# Mutating an antibody against a DUF2188 domain-containing protein

A tryptophan on a helix marks this site on the target, a DUF2188 domain-containing protein. Both chains of the starting antibody Fv gather around it.

Target sequence: MAVDDVETYCENGIWKTRWRHSTNPFAVGGEKERQVSQGATVASWYGVDHIITNPDGTTAEHNSYCDRRESDAS

Starting Fv: VH: EVQLVQSGAEVKKPGSSVKVSCKASGGSLSKSVDSWVRQAPGQGLEWMGVIFLAFSFTNYAQKFQGRVTITADESTSTAYMELSSLRSEDTAVYYCARLVLDYGGSAYWGQGTLVTVSS VL: NFMLTQPHSVSESPGKTVTISCTRSSGSINGKNVQWYQQRPGSAPTTVIYEADKRPSGVPDRFSGSIDSSSNSASLTISGLKTEDEADYYCQSRDTSDLAEVFGGGTKLTVL

In silico complex, binder last:
């Protein structure tokens, strides 16, 4: 399985978390903060990036756990 | 401080199953990851599997695929590991290790559960 | 998949410093989360280092962790050795390619 980043996003009012290059989420539902926390957990556990996407498709946060770069959250 | 309390020791016959529980008894670990590890007598630590508690996503070591099932009850902060088709080589102390993620937490370990498989 | 190799045993006198190595067999250890666990006889493991170089609350600062990219290894260093440091020590890391957790074989530390 190739290394992939984690994305937390909102689709039709429902917060979800997926491997970024997968079409299917591995976590669905609950509040934004819960999905963000779960995505950060997975990304930190495997040492990949965690991207948090606003409902309008823009990037809200981009956190790296891979190379110890500072967070690029804008 | 967080403590993880595991269920008590068990003696099992070959071919049966065992289910070990692991519950937090202090602090909150409810947004965390539960990893299961065993240690046969005189041996090192062997990873069995992991569950991400909030969404029950599991990943199992290839050796145990098909025999291990890890589940969780988030409302009670309890994880369960069930190992089926027990053999004598499954005799070990079974540990849960729960990672408290606040974006970089360290793991807490349960006290261990001795499972003895003998005829 | 990779292996983590540790020396089987190390020994050193009280007050001295010991370093326990953990060498990764394939793929780079650099940038990976590496944990170190202490296990005293008859007890459950406890975490002494996480994320390669961080100490949990309550772990003395004489315990430190580091990464050496050139040897593809992590190290646990214990300075000012005390007799209570006598234990087995395990390193552990995770592999994103197969999502496995990998433990080293363990190192018995004797304080003489």
């Amino acid at each position: 399985m190739a290394v992939d980043d984690v994305e937390t996003y909102c689709e039709n009012g429902i917060w979800k978390t997926r491997w970024r290059h997968s079409t299917n989420p591995f976590a669905v539902g609950g509040e934004k903060e819960r999905q963000v926390s779960q995505g950060a957990t997975v990304a930190s556990w495997y040492g990949v990036d965690h991207i948090i996407t606003n409902p309008d498709g823009t990037t809200a946060e981009h956190n790296s756990y891979c190379d110890r770069r500072e967070s690029d959250a804008s | 401080e967080v403590q993880l309390v595991q269920s008590g020791a068990e003696v099992k016959k070959p071919g049966s199953s065992v289910k070990v529980s692991c519950k937090a008894s202090g602090g909150s670990l409810s947004k965390s990851v539960d990893s299961w590890v065993r240690q046969a007598p005189g041996q090192g630590l062997e990873w069995m599997g992991v569950i991400f508690l909030a969404f029950s996503f599991t990943n199992y070591a290839q050796k145990f695929q098909g025999r291990v099932t890890i589940t969780a009850d988030e409302s009670t902060s309890t994880a369960y590991m069930e190992l089926s088709s027990l053999r004598s080589e499954d005799t070990a102390v079974y540990y849960c290790a729960r990672l408290v993620l606040d974006y970089g937490g360290s793991a807490y370990w349960g006290q261990g559960t001795l499972v003895t498989v003998s005829s | 998949n990779f292996m983590l190799t540790q020396p089987h045993s190390v020994s050193e006198s009280p007050g001295k410093t010991v370093t326990i190595s953990c060498t990764r067999s394939s793929g780079s250890i650099n940038g990976k989360n590496v944990q170190w666990y202490q296990q005293r006889p008859g007890s459950a493991p406890t975490t002494v280092i996480y994320e390669a170089d961080k100490r949990p609350s309550g772990v003395p600062d004489r315990f430190s962790g580091s990464i050496d990219s050139s040897s593809n290894s992590a190290s646990l260093t214990i300075s000012g050795l005390k007799t209570e440091d006598e234990a087995d020590y395990y390193c552990q890391s995770r592999d994103t390619s197969d999502l496995a957790e990998v433990f080293g074989g363990g190192t018995k530390l004797t304080v003489l």

Every structure and change in binding here is computed, not measured. Numbering runs sequentially along each chain, and residues without a heavy-chain or light-chain label belong to the target. Each step mutates the incumbent, the best design so far.

## Step 1: heavy-chain F52D/light-chain S97L

Could you help me understand how this pair affects recognition?

Prediction: Recognition looks essentially the same. Heavy-chain Phe52 lies against Thr41, Val42, Trp45 and Tyr46, whereas aspartate keeps only Tyr46, hydrogen-bonding to it. Light-chain residue 97 trades a backbone hydrogen bond with Met1 for contact with Asp67 and Arg68. The antibody sits differently, which may offset the lost packing.

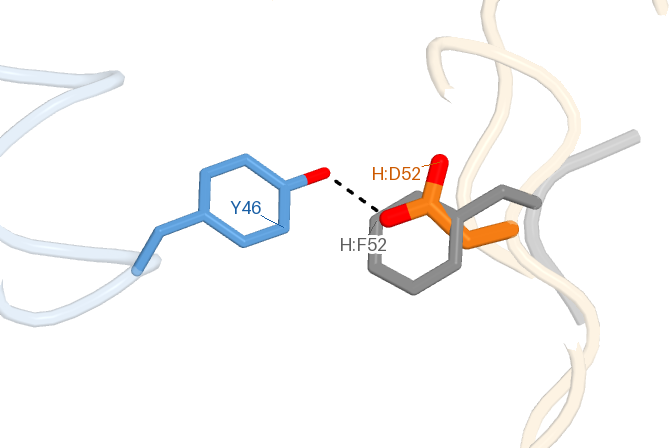
Heavy-chain F52D near Tyr46, with the old binder overlaid on the new pose, the old side chain gray, the new orange and target residues blue. Here and below, any dashes link polar atoms that lie close in one sampled model; the text counts only contacts that most of the models share.

## Step 2: heavy-chain V33I/light-chain N33S

So if I introduce these, does binding go down?

Prediction: No, it holds steady. The heavy-chain isoleucine keeps Trp45 and also reaches Thr41. The light-chain serine loses asparagine's hydrogen bond to the Ser44 backbone, while light-chain Asp53 gains a salt bridge with Arg69. Gains and losses may cancel.

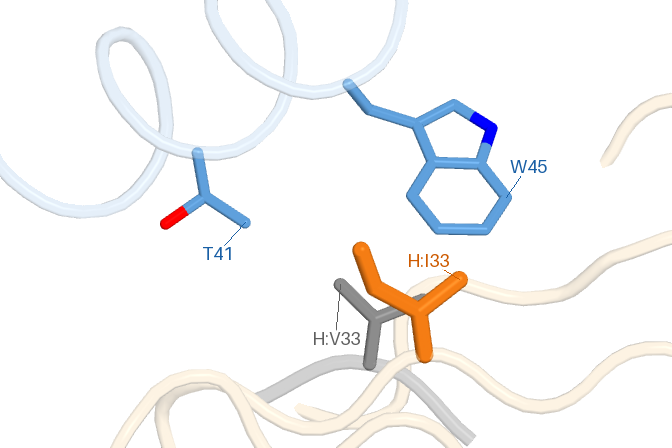
Heavy-chain V33I with Thr41 and Trp45.

## Step 3: heavy-chain V33W/S35M

Good idea or bad idea for binding?

Prediction: Bad idea; binding drops. In CDR-H1, heavy-chain Val33 rests against Trp45 and heavy-chain Ser35 grazes it. The variant cannot be placed reliably, so crowding by two larger side chains is only a plausible explanation.

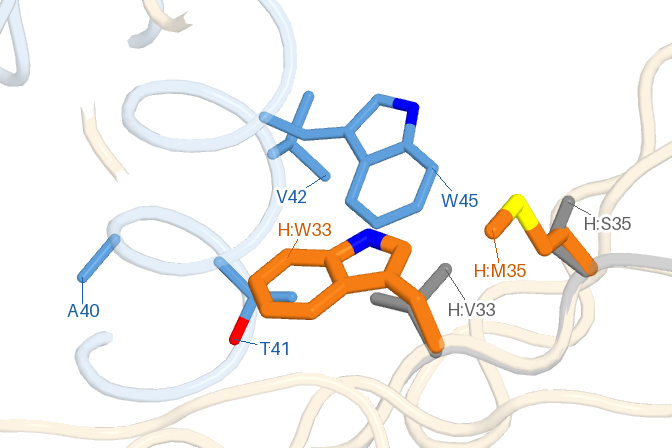
Heavy-chain V33W/S35M overlaid on the earlier pose, with Ala40, Thr41, Val42 and Trp45.

## Step 4: light-chain D53Y

Is this variant a stronger binder than the incumbent?

Prediction: No, equivalent. The CDR-L2 aspartate has no lasting partner, and tyrosine reaches Arg69. Meanwhile heavy-chain Ala54 loses Gln38 and heavy-chain Phe55 loses Ala27, perhaps erasing any benefit.

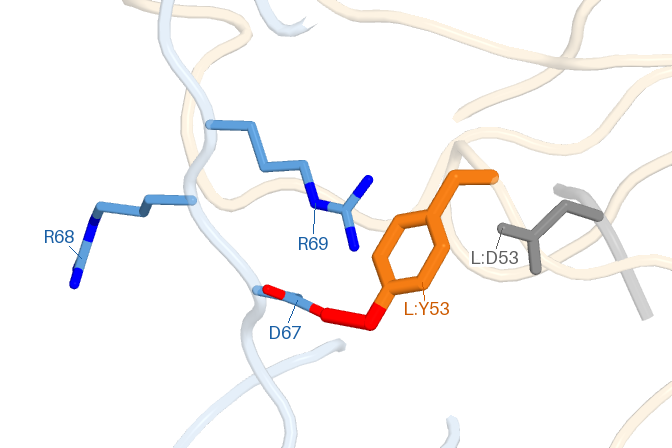
Light-chain D53Y with Asp67, Arg68 and Arg69.

## Step 5: light-chain T96A

What does this mutation do to recognition?

Prediction: Recognition improves, and the mutation is carried forward. The CDR-L3 threonine touches Val3; alanine instead meets Tyr46, whose ring may suit a small nonpolar neighbour. The gain comes although heavy-chain Ala54, Phe55 and Glu74 lose contacts with Gln38, Ala27 and Arg34, respectively.

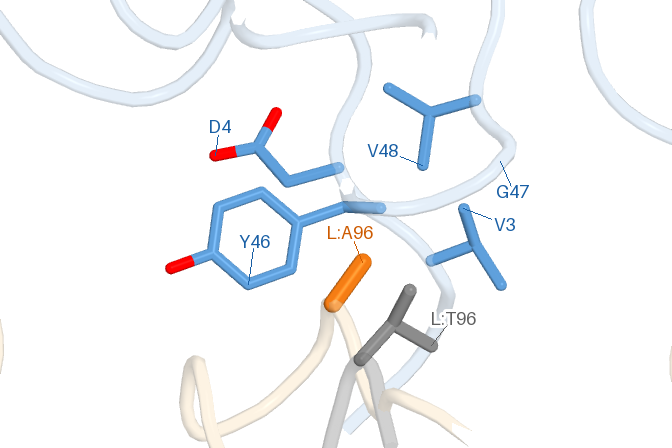
Light-chain T96A with Val3, Asp4, Tyr46, Gly47 and Val48.

## Step 6: light-chain K32D/S97G

If I make both mutations, does binding fall?

Prediction: No, it stays level. Light-chain Lys32 lies along the target loop at Tyr65, Cys66 and Asp67, and aspartate gives up those contacts. Light-chain residue 97 only brushes the target's N-terminus either way. The contacts do not explain why the loss is tolerated.

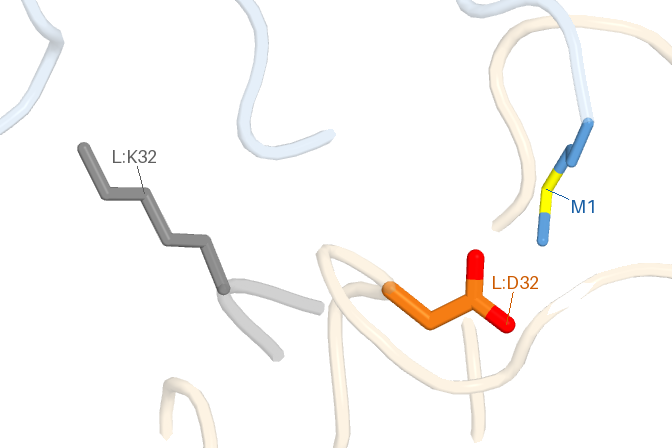
Light-chain K32D with Met1, the old binder overlaid on the new pose.

## Step 7: light-chain R94F

Is this a good move or a bad one?

Prediction: A bad one; binding weakens. Light-chain Arg94 presses against Trp45 and hydrogen-bonds to its backbone. Phenylalanine's side chain cannot donate that bond, a likely cause, although the variant yields no trustworthy structure.

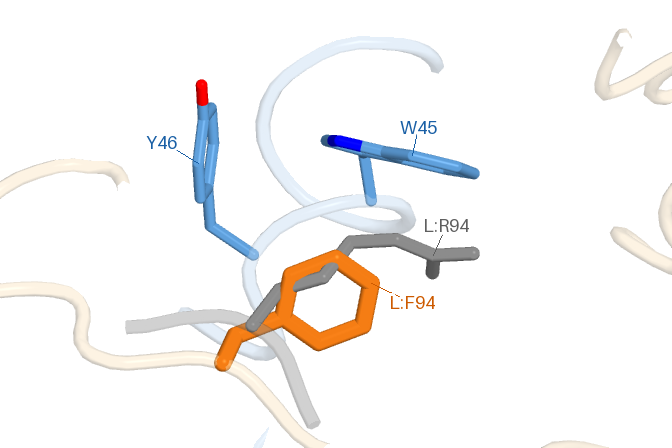
Light-chain R94F with Trp45 and Tyr46.

## Step 8: heavy-chain K31N

Does this variant bind more strongly than the incumbent?

Prediction: No, about equally. The CDR-H1 lysine skims Ser37 and Thr41, and asparagine skims these and Gln38. Such glancing contacts probably contribute little.

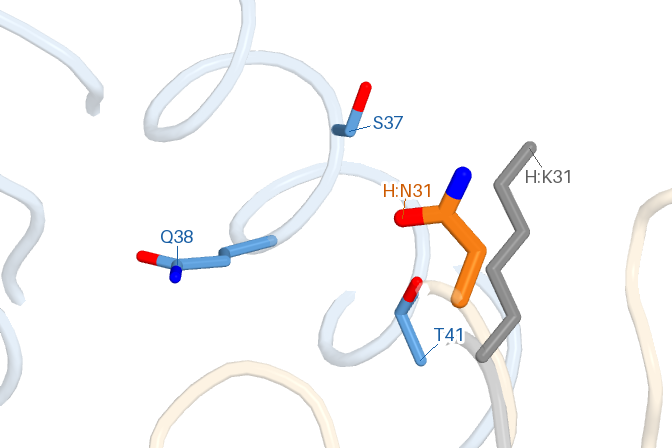
Heavy-chain K31N with Ser37, Gln38 and Thr41.

## Step 9: heavy-chain A107E/light-chain L99K

I wonder, how does recognition respond to these?

Prediction: It improves, and both join the incumbent. The heavy-chain glutamate just reaches Trp45, where alanine has no stable contact. The light-chain lysine retains leucine's packing against Trp19 and Tyr46, plausibly through its long hydrocarbon stem. Heavy-chain Phe55 regains Ala27, and the light-chain Gly31 backbone hydrogen-bonds to Asp67. Neither mutation can be credited alone.

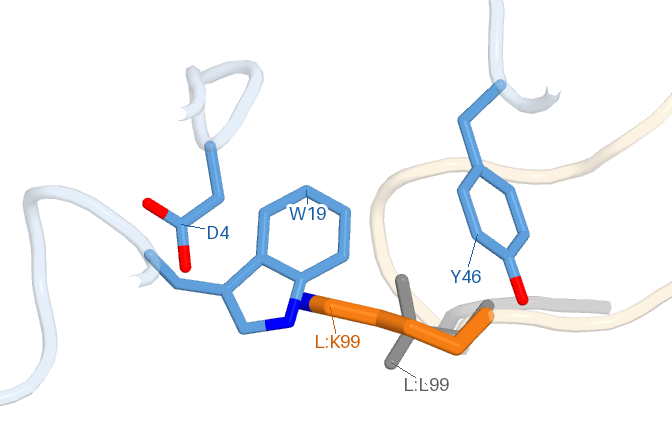
Light-chain L99K with Asp4, Trp19 and Tyr46.

## Step 10: heavy-chain V50M/light-chain K32Y

So does binding go down with this pair?

Prediction: Yes, it drops. The heavy-chain methionine touches Trp45 as valine does, but the light-chain tyrosine keeps only Asp67 of lysine's loop partners. The antibody shifts: heavy-chain Phe52 loses Tyr46, and heavy-chain Phe55 exchanges Phe26 and Ala27 for Thr41. Either bulkier residue could be responsible.

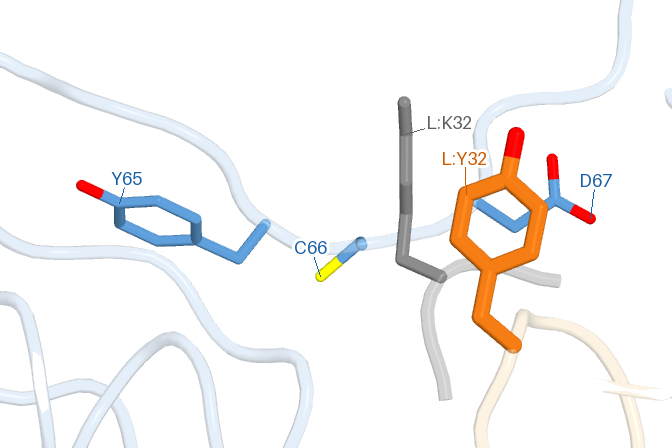
Light-chain K32Y with Tyr65, Cys66 and Asp67.

## Step 11: light-chain N33V

Valine here: good or bad for binding?

Prediction: Bad; binding falls. In the incumbent, light-chain Asn33 hydrogen-bonds to the Tyr46 backbone, while valine merely rests against that residue. The pose moves, and light-chain Asn30, Gly31 and Lys32 lose their links to Gly47, Asp67 and Tyr65, respectively. In this background, asparagine may help position CDR-L1.

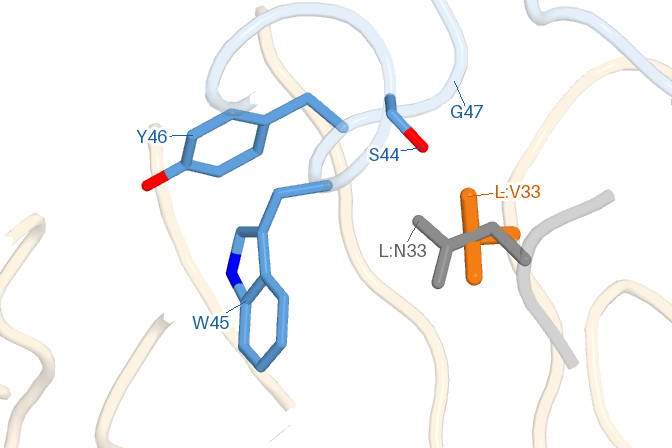
Light-chain N33V with Ser44, Trp45, Tyr46 and Gly47.

## Step 12: heavy-chain F55V/light-chain K32E

Is this a stronger binder than the incumbent?

Prediction: No, weaker. Heavy-chain Phe55 spans Phe26, Ala27, Gln38 and Val42, and the smaller valine loses hydrophobic Phe26 and Val42. Replacing the light-chain lysine with glutamate keeps Tyr65 and Cys66 and adds Arg68, but puts negative charge beside Asp67. Lost packing, repulsion or both could be the cause.

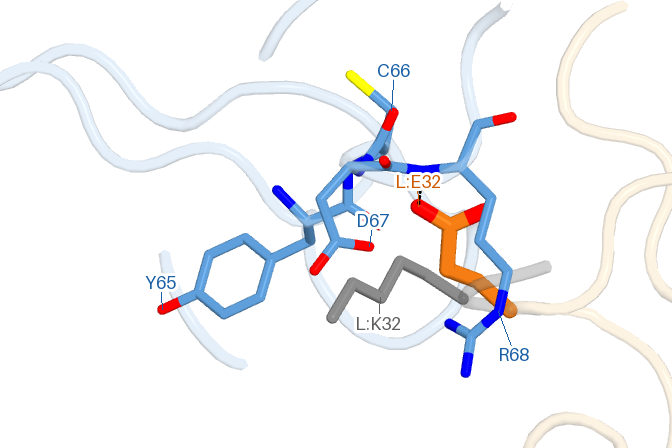
Light-chain K32E with Tyr65, Cys66, Asp67 and Arg68.

## Step 13: light-chain G31K/S97M

Can you tell me how these affect recognition?

Prediction: It is essentially unchanged. Light-chain Lys31 leans on Asp67 in place of glycine's backbone hydrogen bond, possibly an even trade. Light-chain residue 97 has no steady partner before or after.

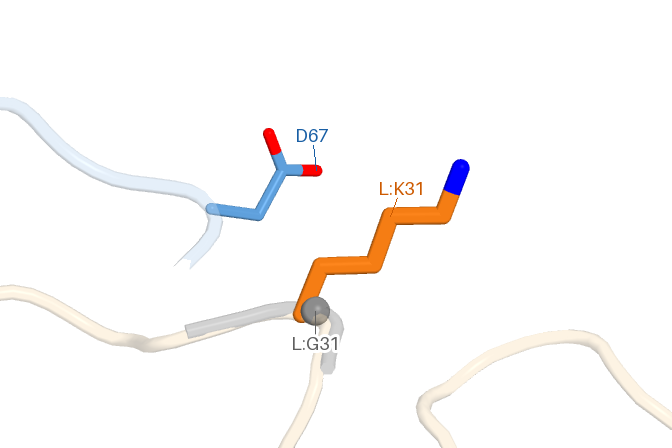
Light-chain G31K with Asp67.

## Step 14: heavy-chain V33M/F55N

If I introduce these two, does binding decline?

Prediction: Yes, sharply. Methionine lengthens a side chain that already meets Trp45, and polar asparagine replaces the ring covering Phe26, Ala27, Gln38 and Val42. Crowding and lost hydrophobic contact are both plausible, but no dependable pose emerges to distinguish them.

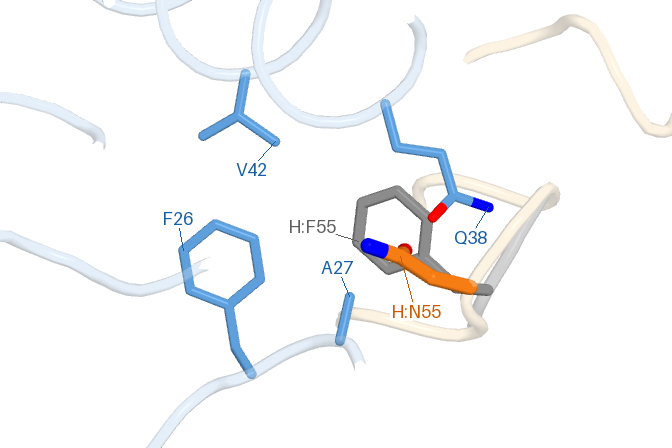
Heavy-chain F55N overlaid on the earlier pose, with Phe26, Ala27, Gln38 and Val42.

## Step 15: heavy-chain L99W/light-chain G31R

How about this pair: good idea or bad?

Prediction: Good idea; affinity rises, and both are kept. The CDR-H3 leucine touches only Trp45, whereas tryptophan's broad ring also covers Thr41 and Ser44. The light-chain arginine replaces glycine's backbone bond to Asp67 with a salt bridge, despite positive Arg69 nearby.

Elsewhere, heavy-chain Leu101 gains Ala40, heavy-chain Phe55 moves from Phe26 and Val42 to Arg34 and Gln35, and light-chain Glu101 loses a hydrogen bond to Trp45. Wider helix coverage and charge pairing may both help, but their effects cannot be separated.

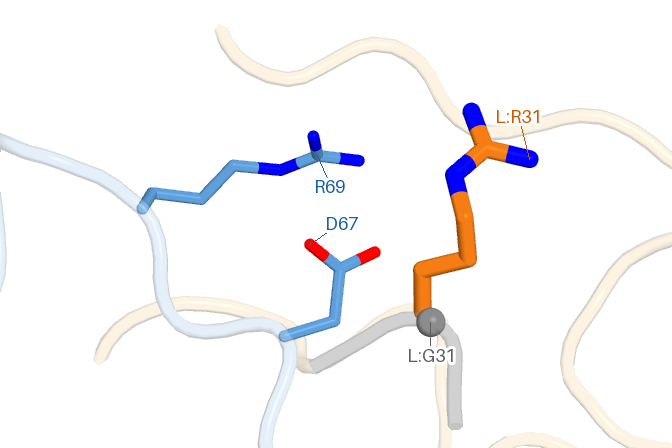
Light-chain G31R with Asp67 and Arg69.

## Step 16: heavy-chain N59A

Does this variant bind more tightly than the incumbent?

Prediction: No, far more weakly. Heavy-chain Asn59 hydrogen-bonds to Tyr46, which alanine scarcely reaches. Heavy-chain Phe55 also loses Arg34 and Gln35, and heavy-chain Glu74 loses its salt bridge to Arg34. The asparagine's bond may therefore steady this whole side of the interface.

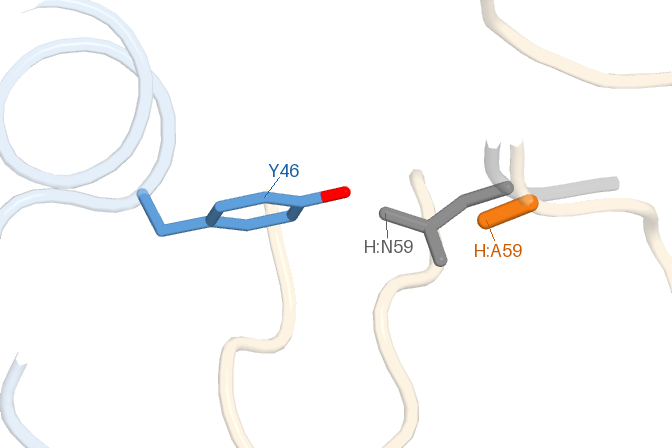
Heavy-chain N59A with Tyr46.

## Step 17: light-chain K32R

What happens to recognition with arginine here?

Prediction: It stays much the same. Lysine now touches only Asp67; arginine adds Tyr65 and Cys66 and hydrogen-bonds to the Tyr65 backbone. The charge is conserved, and the contacts leave the lack of gain unexplained.

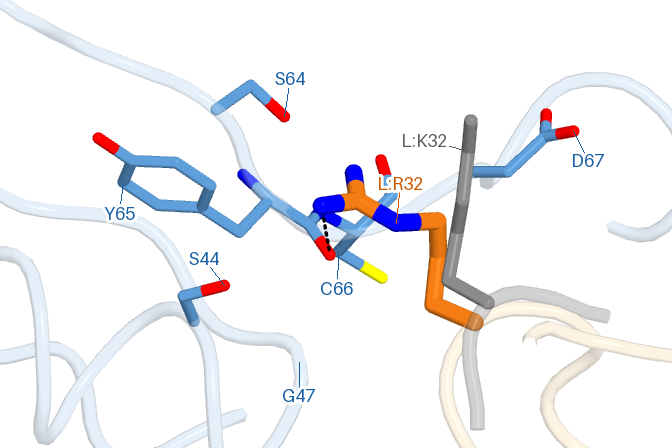
Light-chain K32R with Ser64, Tyr65, Cys66 and Asp67.

## Step 18: light-chain K32R/N33V

So if I combine these, does binding go down?

Prediction: No, it holds steady. Valine again swaps the Tyr46 backbone bond for packing, arginine meets Tyr65 and Cys66 instead of Asp67, and light-chain Lys99 gains a salt bridge with Asp4. Arginine may compensate for valine, but the incumbent has also changed since step 11.

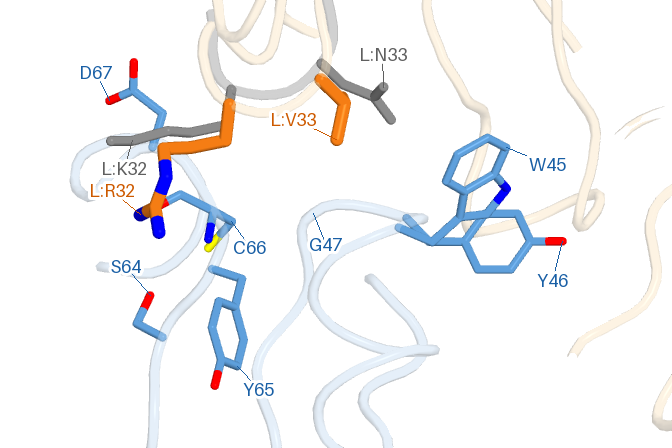
Light-chain K32R/N33V with Trp45, Tyr46, Tyr65, Cys66 and Asp67.

## Which design comes out ahead?

The step 15 design does, carrying heavy-chain L99W/A107E and light-chain G31R/T96A/L99K. It is predicted to bind far better than the start, with moderate confidence in its modelled interface.

Final Fv: VH: EVQLVQSGAEVKKPGSSVKVSCKASGGSLSKSVDSWVRQAPGQGLEWMGVIFLAFSFTNYAQKFQGRVTITADESTSTAYMELSSLRSEDTAVYYCARWVLDYGGSEYWGQGTLVTVSS VL: NFMLTQPHSVSESPGKTVTISCTRSSGSINRKNVQWYQQRPGSAPTTVIYEADKRPSGVPDRFSGSIDSSSNSASLTISGLKTEDEADYYCQSRDASDKAEVFGGGTKLTVL

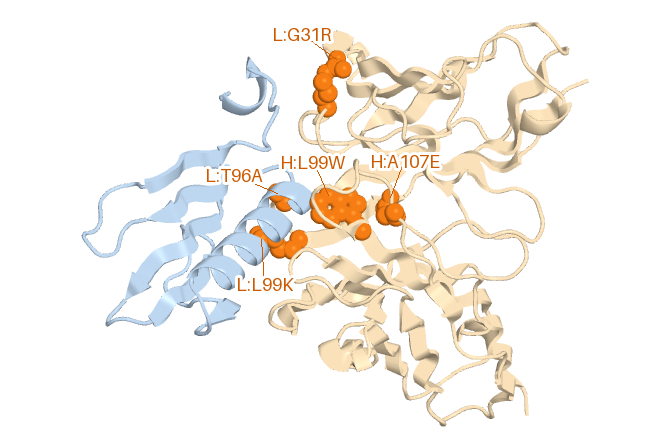
The final complex, target pale blue and binder pale orange, with side chains that differ from the start as orange spheres.

## What does this target want from a binder?

The predictions favor a close enclosure of Trp45: compact hydrophobic residues at heavy-chain 33 and 50, tryptophan along the helix at heavy-chain 99, and light-chain Arg94 bonding to the target backbone. Around Tyr46 they favor a hydrogen bond from heavy-chain Asn59 and a small alanine at light-chain 96, with lysine fitting at light-chain 99 and asparagine the safer choice at light-chain 33.

Farther out, they favor an aromatic ring at heavy-chain 55 and light-chain Arg31 facing Asp67. Those preferences, like the ones at heavy-chain 33, 50 and 99, rest on paired mutations. The predictions argue against crowding Trp45 from heavy-chain 33, 35 or 50, shrinking heavy-chain Phe55 and, most directly, removing the hydrogen-bonding side chains of heavy-chain Asn59 or light-chain Arg94.